# Side-chain substitutions in a minibinder against an AAA+ ATPase domain

A surface that mixes exposed hydrocarbon with charged loops poses two chemical problems: a binder must cover the nonpolar patches, and it must supply partners for the polar groups it shields from water. The site studied here, on an AAA+ ATPase domain-containing protein from an Anaerolineae bacterium, was such a surface. All structures and binding outcomes below were predicted computationally, and none was measured.

Target sequence: MAVTENLLWLVIGESGSGKTTFCQQVITFARQQGADVRGLLCPARFENGAKVGFDVLDLSSGAQRRLGWHRALTPQPAWTTSAVSIGEWLLDGEALEWGNQVLRKSIPCDLLVIDEVGPLEFVAQQGWQAALQVLDSHGYRLALVTVRPSLRALARQRWTVNGETVLAQNAAPLTNWQNELNRLWRSSGLGKAE

Starting minibinder, 81 residues: MEEYLEELKRIKSPEELREFFRKLKEDMDEEEYEALKDYFGLDPSPESVLEQFEKNPEVILEFLRGAFKEFVASGGSYEFQ

Folding the sequences together gives this model.
């Protein structure tokens, strides 16, 4: 198979399926291979077993800011002048725009990781529109993008998907993702530096 | 509710989809509908979903059915990991 650039790996999983942990494992592998990893993760915050918030993490710099507060479970923060209400969440509007800035600065790179693109982006045309823009731009050798199962068809309609991994809480064997990763790594040209 | 999943199977036009959203808003309490809007991507309005439906009805209906199932699985109010 000919080596190609700008491959997209779609990772599909329900909330709690381990999408962020999966991304962290791929990031660790990629950095050990010397790849330039950029992009954005949204680590969750928990209190008493409940998700009470989440952050935005710039993979390039390691900088991290709190983005979301759950309205029902968290005292209101003092940043009300920039708050954005989306469903059950209050978002810091400045942190949200910062996430877009992180994404715009994430190309070109070897591995672009975006965890997660949701209905706000795909359907509502809000949120991290820069995620869609940088994925459309092909400024990466390999992109790793996570979505919920309901968004699979929309993602495949928008992008050529070169690999697909479905995560289930108890059914995603380690060997399946390692094989897919190795195949995509070679096909994107990242394995040539070995 | 299974009733709404059956209704989604029968939608053939943007007008029917807009009416479906209107009925959901009337049928659900405010808190429940606010949570559903996150799953359906209806903030700030349904217009983006309707425009996409007009272009790609089968893909949008597949999304809405999946999103509704995800909403029901979450208990209708909170997302937990």
């Amino acid at each position: 198979m000919a080596v190609t650039e700008n491959l997209l790996w779609l990772v599909i999983g329900e909330s709690g399926s381990g999408k962020t942990t999966f991304c962290q494992q791929v990031i660790t592998f990629a950095r050990q291979q010397g790849a330039d990893v950029r992009g954005l993760l949204c680590p969750a915050r928990f209190e008493n077993g409940a998700k009470v918030g989440f952050d935005v993490l710039d993979l390039s710099s390691g900088a991290q800011r709190r983005l979301g507060w759950h309205r029902a479970l968290t005292p209101q923060p003092a940043w009300t002048t920039s708050a954005v209400s989306i469903g059950e969440w209050l978002l810091d509007g400045e942190a949200l725009e910062w996430g877009n800035q992180v994404l715009r600065k994430s190309i070109p790179c070897d591995l672009l990781v975006i965890d997660e693109v949701g209905p706000l982006e795909f359907v509502a045309q809000q949120g991290w529109q820069a995620a869609l823009q940088v994925l459309d731009s092909h400024g990466y050798r390999l992109a790793l993008v996570t979505v919920r199962p309901s968004l699979r068809a929309l993602a495949r309609q928008r992008w050529t998907v070169n690999g697909e991994t479905v995560l289930a809480q108890n059914a995603a064997p380690l060997t399946n993702w390692q094989n897919e990763l190795n195949r995509l790594w070679r096909s994107s040209g990242l394995g040539k530096a070995e | 509710m299974e009733e709404y999943l059956e209704e989604l199977k029968r939608i053939k036009s943007p007008e029917e989809l807009r009416e479906f959203f209107r009925k959901l808003k009337e049928d659900m309490d405010e808190e429940e509908y606010e949570a559903l809007k996150d799953y359906f991507g209806l903030d700030p309005s349904p217009e983006s979903v309707l425009e996409q439906f007009e272009k790609n009805p089968e893909v949008i209906l597949e999304f809405l059915r999946g999103a509704f199932k995800e909403f029901v699985a979450s208990g209708g109010s909170y997302e937990f990991q």

Each step introduced substitutions into the parent sequence, the best binder design up to that point. Because they came in groups, explanations involving individual residues are inferences.

## Step 1: E34Q/D43E/F80Y

E34Q/D43E/F80Y left computed binding essentially unchanged, and the parent sequence was kept. In the binder's C-terminal loop, Phe80 had rested on target Ala50. Tyr80, in a shifted pose, met target Phe54 and Trp89 and hydrogen-bonded through its backbone to Lys51. Lost packing on target Arg148 and Pro119 may have offset this. Positions 34 and 43 remained peripheral.

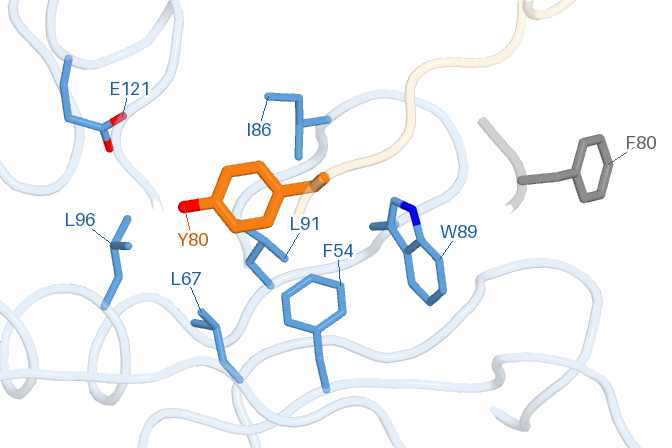
F80Y near target Phe54, Ile86 and Trp89, with the old binder overlaid on the new pose (old side chain gray, new orange, target residues blue). Dashes in these pictures mark polar contacts in a single prediction; the text follows the consensus of the predictions, so the two can differ.

## Step 2: E34K/D43E/F63V

With E34K/D43E/F63V, the design ranked far lower. No reliable pose emerged. Binder Phe63, in helix 5, had covered target Pro119, Val123, Ser150, Leu151 and Leu154, a largely nonpolar patch that valine was probably too small to span.

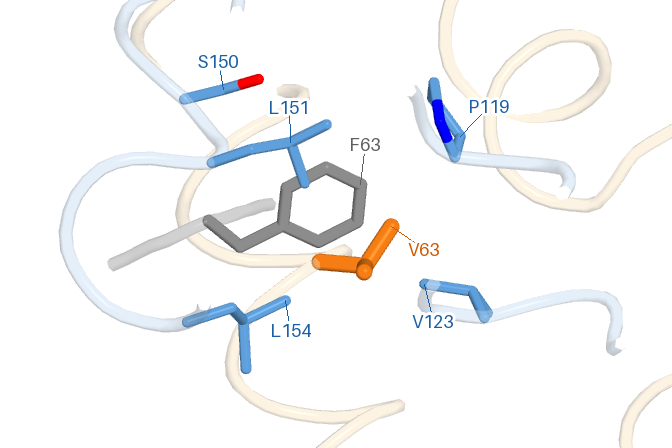
F63V beside target Pro119, Val123, Leu151 and Leu154.

## Step 3: D38G/E79D/F80Y

Computed binding went up with D38G/E79D/F80Y, which became the parent sequence. Binder Glu79 had formed a salt bridge with target Arg148. The shorter Asp79 paired with Lys51 instead, and hydrogen-bonded to Ser15 and, through its backbone, to Arg148. Tyr80 settled against target Phe54, Ile86, Trp89 and Leu91, a hydrophobic cluster suited to a ring, while binder Tyr78 reached Ile86, Gly87 and Trp89. Gly38 gave up the aspartate's packing on target Gly87. Since F80Y had brought no net gain in step 1, the benefit probably depended on its companions.

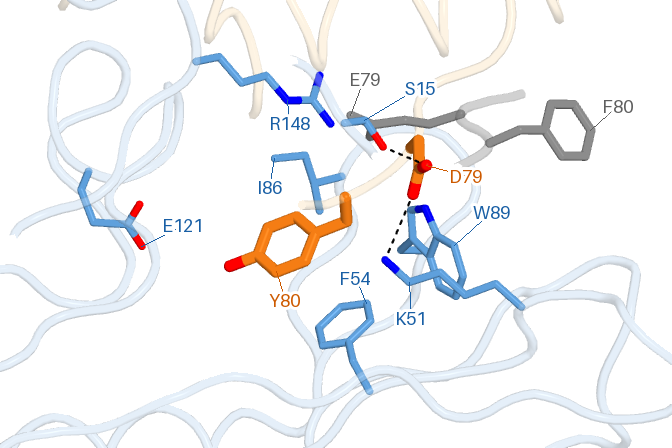
F80Y and E79D among target Ser15, Lys51, Phe54 and Trp89, with the old binder overlaid on the new pose.

## Step 4: F40L/S48N/E70D

F40L/S48N/E70D was predicted to destabilize the complex sharply. Binder Glu70, in helix 5, had packed against target Arg148 and hydrogen-bonded to Ser150. Asp70 lost these contacts and lay near the like-charged target Glu14. In helix 4, Asn48 bonded to the backbone of target Ala124, where serine had used Val123. Leu40, like phenylalanine, only grazed the target.

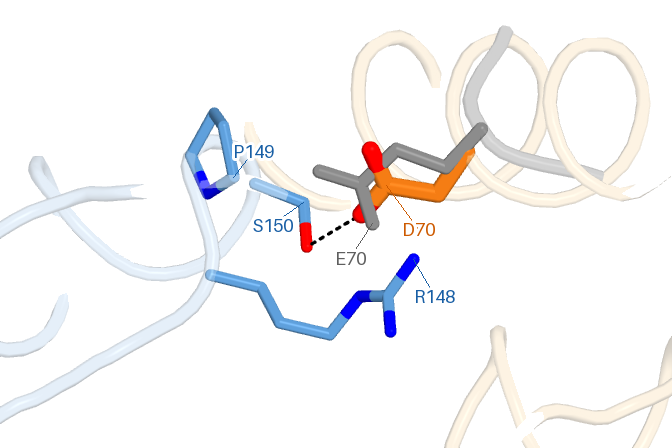
E70D beside target Arg148, Pro149 and Ser150.

## Step 5: V49L/E70L/Y78K

The V49L/E70L/Y78K variant was expected to be a much weaker binder. It had no dependable pose. Leucine could not reproduce Glu70's side-chain hydrogen bonds to target Ser150, and lysine removed the ring lying on target Ile86 and Trp89. Leu49 also added bulk where valine had met target Val123.

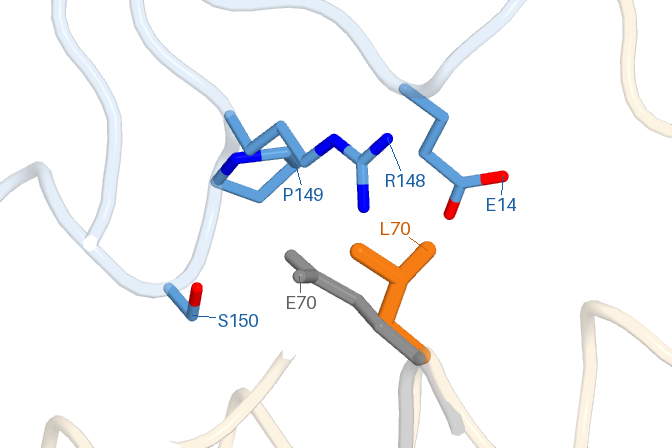
E70L near target Glu14, Arg148 and Ser150, with the variant overlaid on the earlier pose.

## Step 6: F40V/F63Y/D79Y

F40V/F63Y/D79Y ranked lower than the parent sequence. Tyr63 kept the phenylalanine's contacts, although a hydroxyl may be costly on so nonpolar a patch. Tyr79 exchanged the salt bridge to target Lys51 for a backbone hydrogen bond and contacts with His70 and Leu73, and binder Tyr78 came off target Ile86. Val40 stayed marginal.

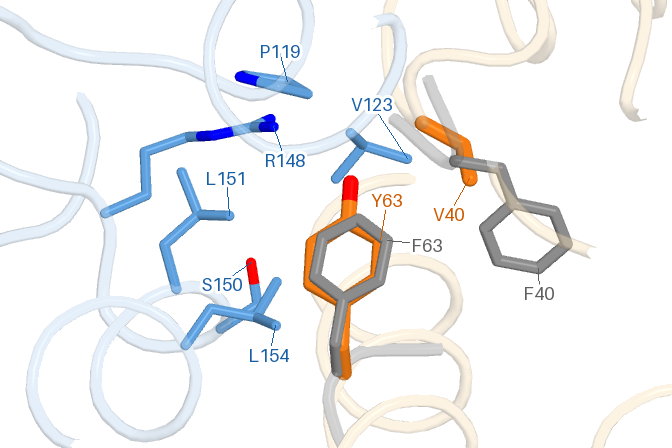
F63Y and F40V near target Pro119, Val123 and Leu154.

## Step 7: F40I/F63L/A67N

Computed binding fell steeply with F40I/F63L/A67N. The binder could not be placed with confidence. Phe40 and Ala67 had only brushed the target, so the likeliest cause was Leu63, hydrophobic but without the broad face that had covered target Val123, Leu151 and Leu154.

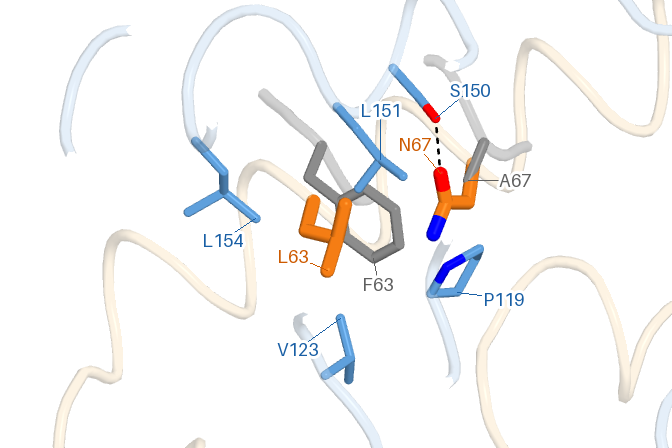
F63L and A67N near target Val123, Ser150 and Leu151.

## Step 8: D43S/F68Y/Y80R

D43S/F68Y/Y80R ranked level with the parent sequence and was not adopted. Arg80 lost the tyrosine's contacts with target Ile86, Trp89 and Leu91, but stayed on Phe54 and formed a salt bridge with Glu121, which may have compensated. Ser43 remained at the rim, and position 68 made no steady contact with either ring.

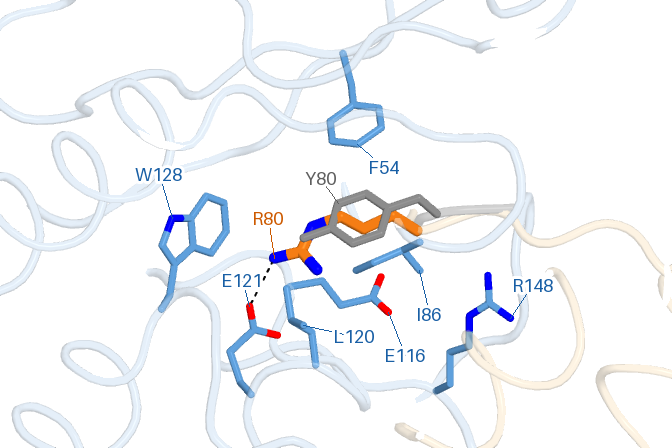
Y80R near target Phe54, Ile86 and Glu121.

## Step 9: E62Q/G66K/E70D

A large drop in computed binding followed E62Q/G66K/E70D. Along binder helix 5, Gln62 still skimmed target Ala153 and Lys66 gained packing on Ser150. Asp70 again lost the hydrogen bonds to Ser150 and approached target Glu14, suggesting that the glutamate's reach mattered as well as its charge.

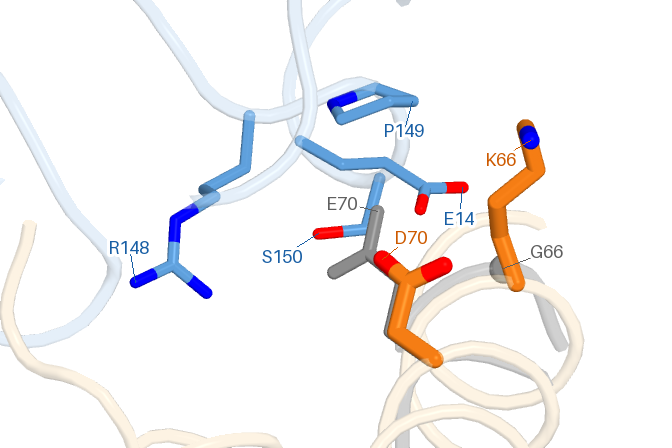
E70D and G66K near target Glu14, Arg148 and Ser150.

## Step 10: Q52N/Y80F/Q81N

Q52N/Y80F/Q81N made little difference to predicted stability, so the parent sequence stood. Phe80 packed on the same cluster as tyrosine, suggesting that the hydroxyl was dispensable. Asn81 hydrogen-bonded to target Ser15 and the Cys42 backbone, where glutamine had been only loosely engaged. Against this, Asn52 lost the glutamine's bond to the target Phe122 backbone, and binder Ser48 lost its bond to Val123.

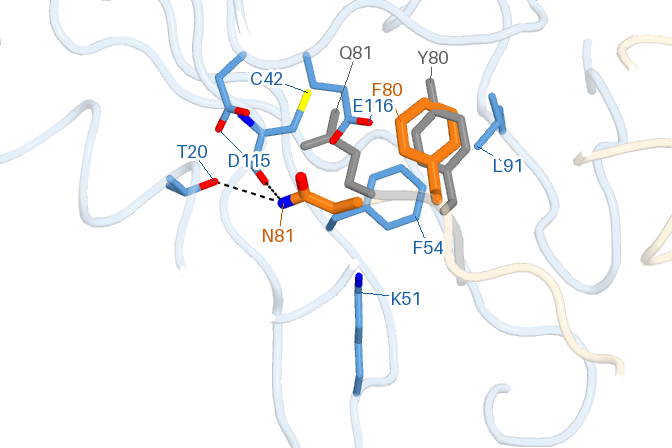
Y80F and Q81N near target Cys42, Lys51 and Phe54.

## Step 11: E70Y/Y78K/Y80V

E70Y/Y78K/Y80V was expected to bind far more weakly. Tyr70 reached target Glu14 and Ser15 but abandoned Ser150. Lys78 and Val80 made only glancing contacts, so the binder's tail no longer covered target Phe54, Ile86 and Trp89.

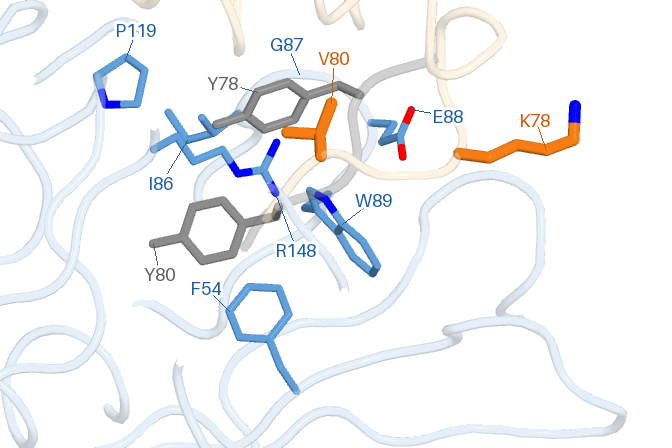
Y80V and Y78K near target Phe54, Ile86 and Trp89.

## Step 12: S13T/V49A/Q81N

S13T/V49A/Q81N was predicted to stabilize the complex and was carried forward as the parent sequence. Asn81 replaced the glutamine's loose contacts with a hydrogen bond to the target Cys42 backbone and packing on Glu116. Unlike in step 10, binder Ser48 and Gln52 kept their bonds. Ala49 drew back from target Val123, binder Phe63 regained Pro119, and position 13 stayed outside the interface. Asn81 was a plausible contributor but was never tested alone.

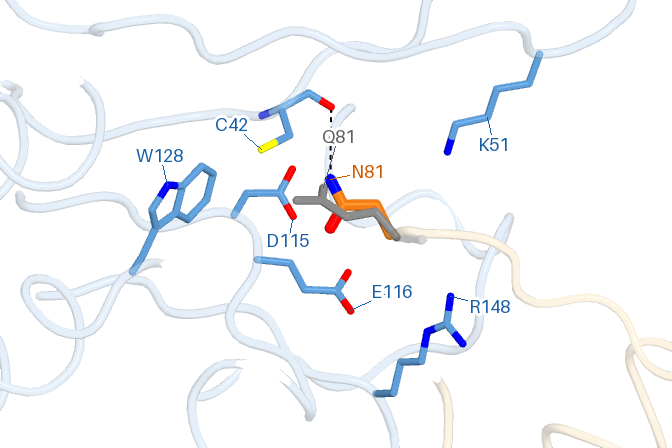
Q81N near target Cys42, Asp115 and Glu116.

## Step 13: N56S/A67L/Y80E

The design carrying N56S/A67L/Y80E ranked much lower. Its pose was unresolved. Binder Asn56 had hydrogen-bonded to target Gln157, which serine might not reach, and Leu67 added bulk near target Ser150. Glu80 put an acid in place of the ring on the hydrophobic cluster, where target Glu121, the partner of Arg80 in step 8, could repel it.

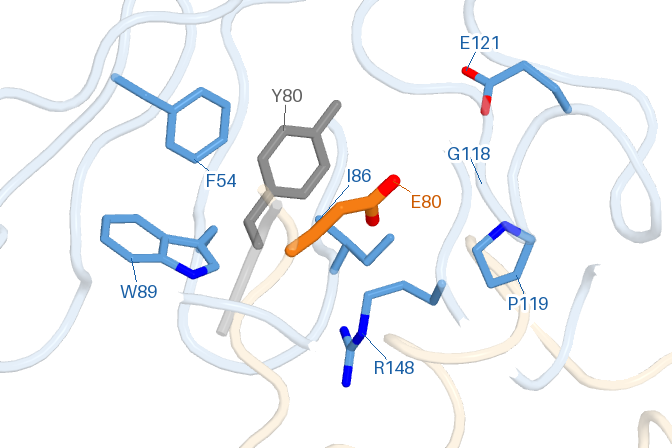
Y80E near target Phe54, Trp89 and Glu121.

## Step 14: E62D/F63L/A67R

Computed binding went down markedly with E62D/F63L/A67R. No credible pose was obtained. As in step 7, the loss of binder Phe63's ring accompanied a larger residue at 67, so poorer coverage of the patch could not be separated from crowding near target Ser150. Glu62 had made little contact.

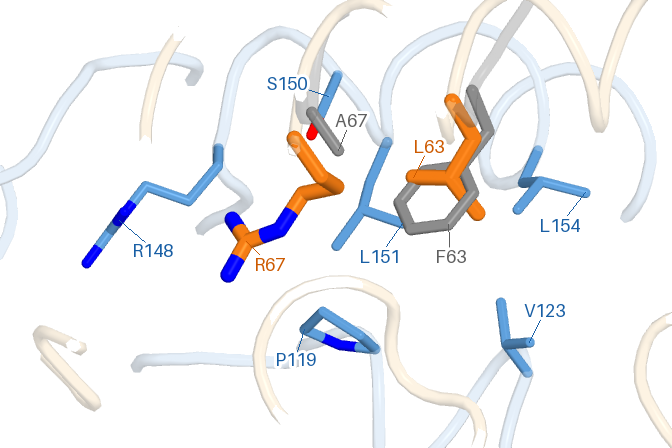
F63L and A67R near target Val123, Arg148 and Ser150.

## Step 15: Q52W/V59H/F63L

Q52W/V59H/F63L was predicted to be strongly destabilizing. Leu63 reached only target Val123 and Leu151, and His59 left the valine's nonpolar partners, Ala153 and Leu154, for Gln157. Trp52 lost the glutamine's hydrogen bonds to the target backbone, and binder Pro44 and Ser48 also disengaged.

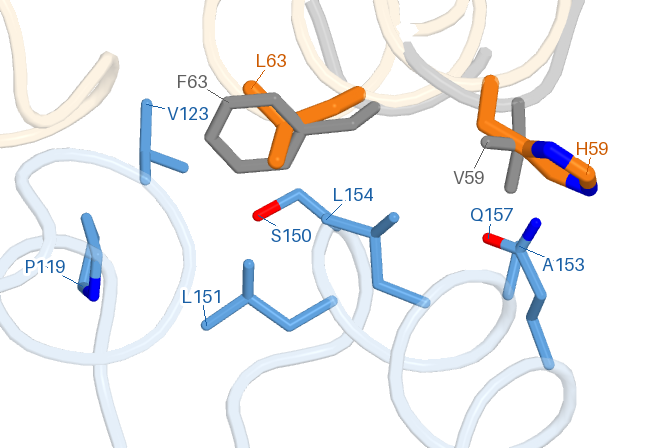
F63L and V59H near target Val123, Leu154 and Gln157.

## Step 16: F40V/F63Y/G66A

F40V/F63Y/G66A gave a weaker predicted binder. Tyr63 lost target Pro119, Val40 remained marginal, and Ala66 added packing on target Ser150. Binder Tyr39 engaged target Arg148, while Tyr78 and Asp79 each lost a backbone hydrogen bond. F40V and F63Y had also ranked lower together in step 6, but neither was isolated.

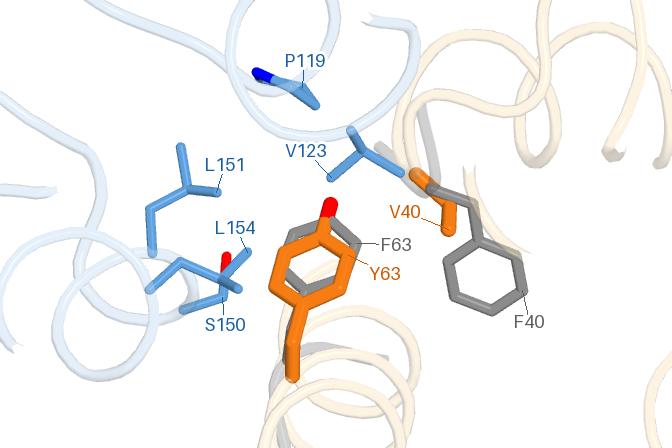
F63Y and F40V beside target Pro119, Ser150 and Leu151.

## Step 17: I60A/G66D/Y78H

I60A/G66D/Y78H ranked far below the parent sequence. His78 kept a backbone hydrogen bond to target Trp89 but, being smaller and more polar than tyrosine, no longer packed on Ile86. Asp66 lay against target Ser150, and Ala60 lost a slight contact with Leu154. Binder Ser48, Gln52 and Asn56 also lost hydrogen bonds, suggesting a wider disturbance.

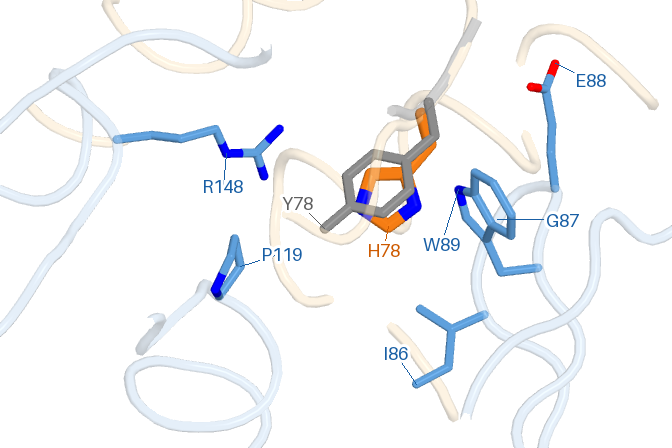
Y78H near target Ile86, Glu88 and Trp89.

## Step 18: E34P/D43A/E70M

With E34P/D43A/E70M, computed binding dropped substantially. Met70 packed on target Arg148 and Pro149 but lost the hydrogen bonds to Ser150, suggesting that length without a polar tip was insufficient. Pro34 gained contact with target Gly87, and Ala43 stayed peripheral.

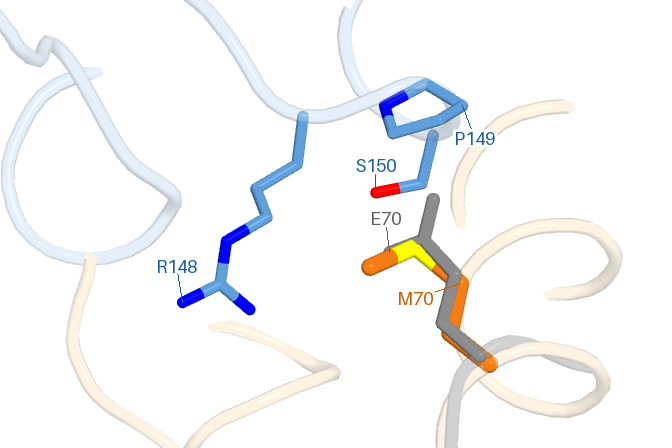
E70M beside target Arg148, Pro149 and Ser150.

## The final design and the site's preferences

The best design came from step 12. It carried S13T/D38G/V49A/E79D/F80Y/Q81N and ranked far higher than the starting binder, with a confidently predicted interface.

Final sequence: MEEYLEELKRIKTPEELREFFRKLKEDMDEEEYEALKGYFGLDPSPESALEQFEKNPEVILEFLRGAFKEFVASGGSYDYN

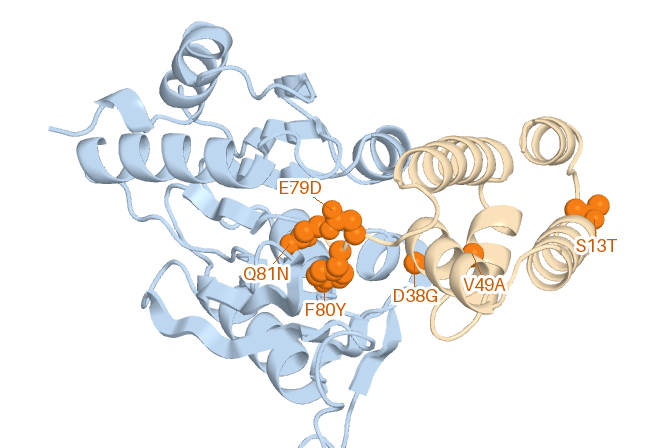
The final complex, with the target pale blue, the binder pale orange and side chains that differ from the start as orange spheres.

The predictions favored phenylalanine at binder position 63, covering the target patch of Pro119, Val123, Leu151 and Leu154, and glutamate at 70, long and polar enough to hydrogen-bond to target Ser150. Every variant that replaced either ranked lower, though always with other substitutions present. Around them, binder Val59 supplied nonpolar packing, Ser48 and Gln52 bonded to the target backbone at Phe122 and Val123, and Asn56 paired with target Gln157.

In the binder's tail, the predictions favored tyrosine at 78 against target Ile86, a short acid at 79 for Lys51 and Ser15, and a short amide at 81 for the Cys42 backbone. Position 80 suited an aromatic ring against target Phe54 and Trp89, although arginine paired with Glu121 appeared tolerable. The changes to avoid, on these predictions, were smaller or hydroxylated side chains at 63, shortened or nonpolar ones at 70, lysine or histidine at 78, and valine or glutamate at 80.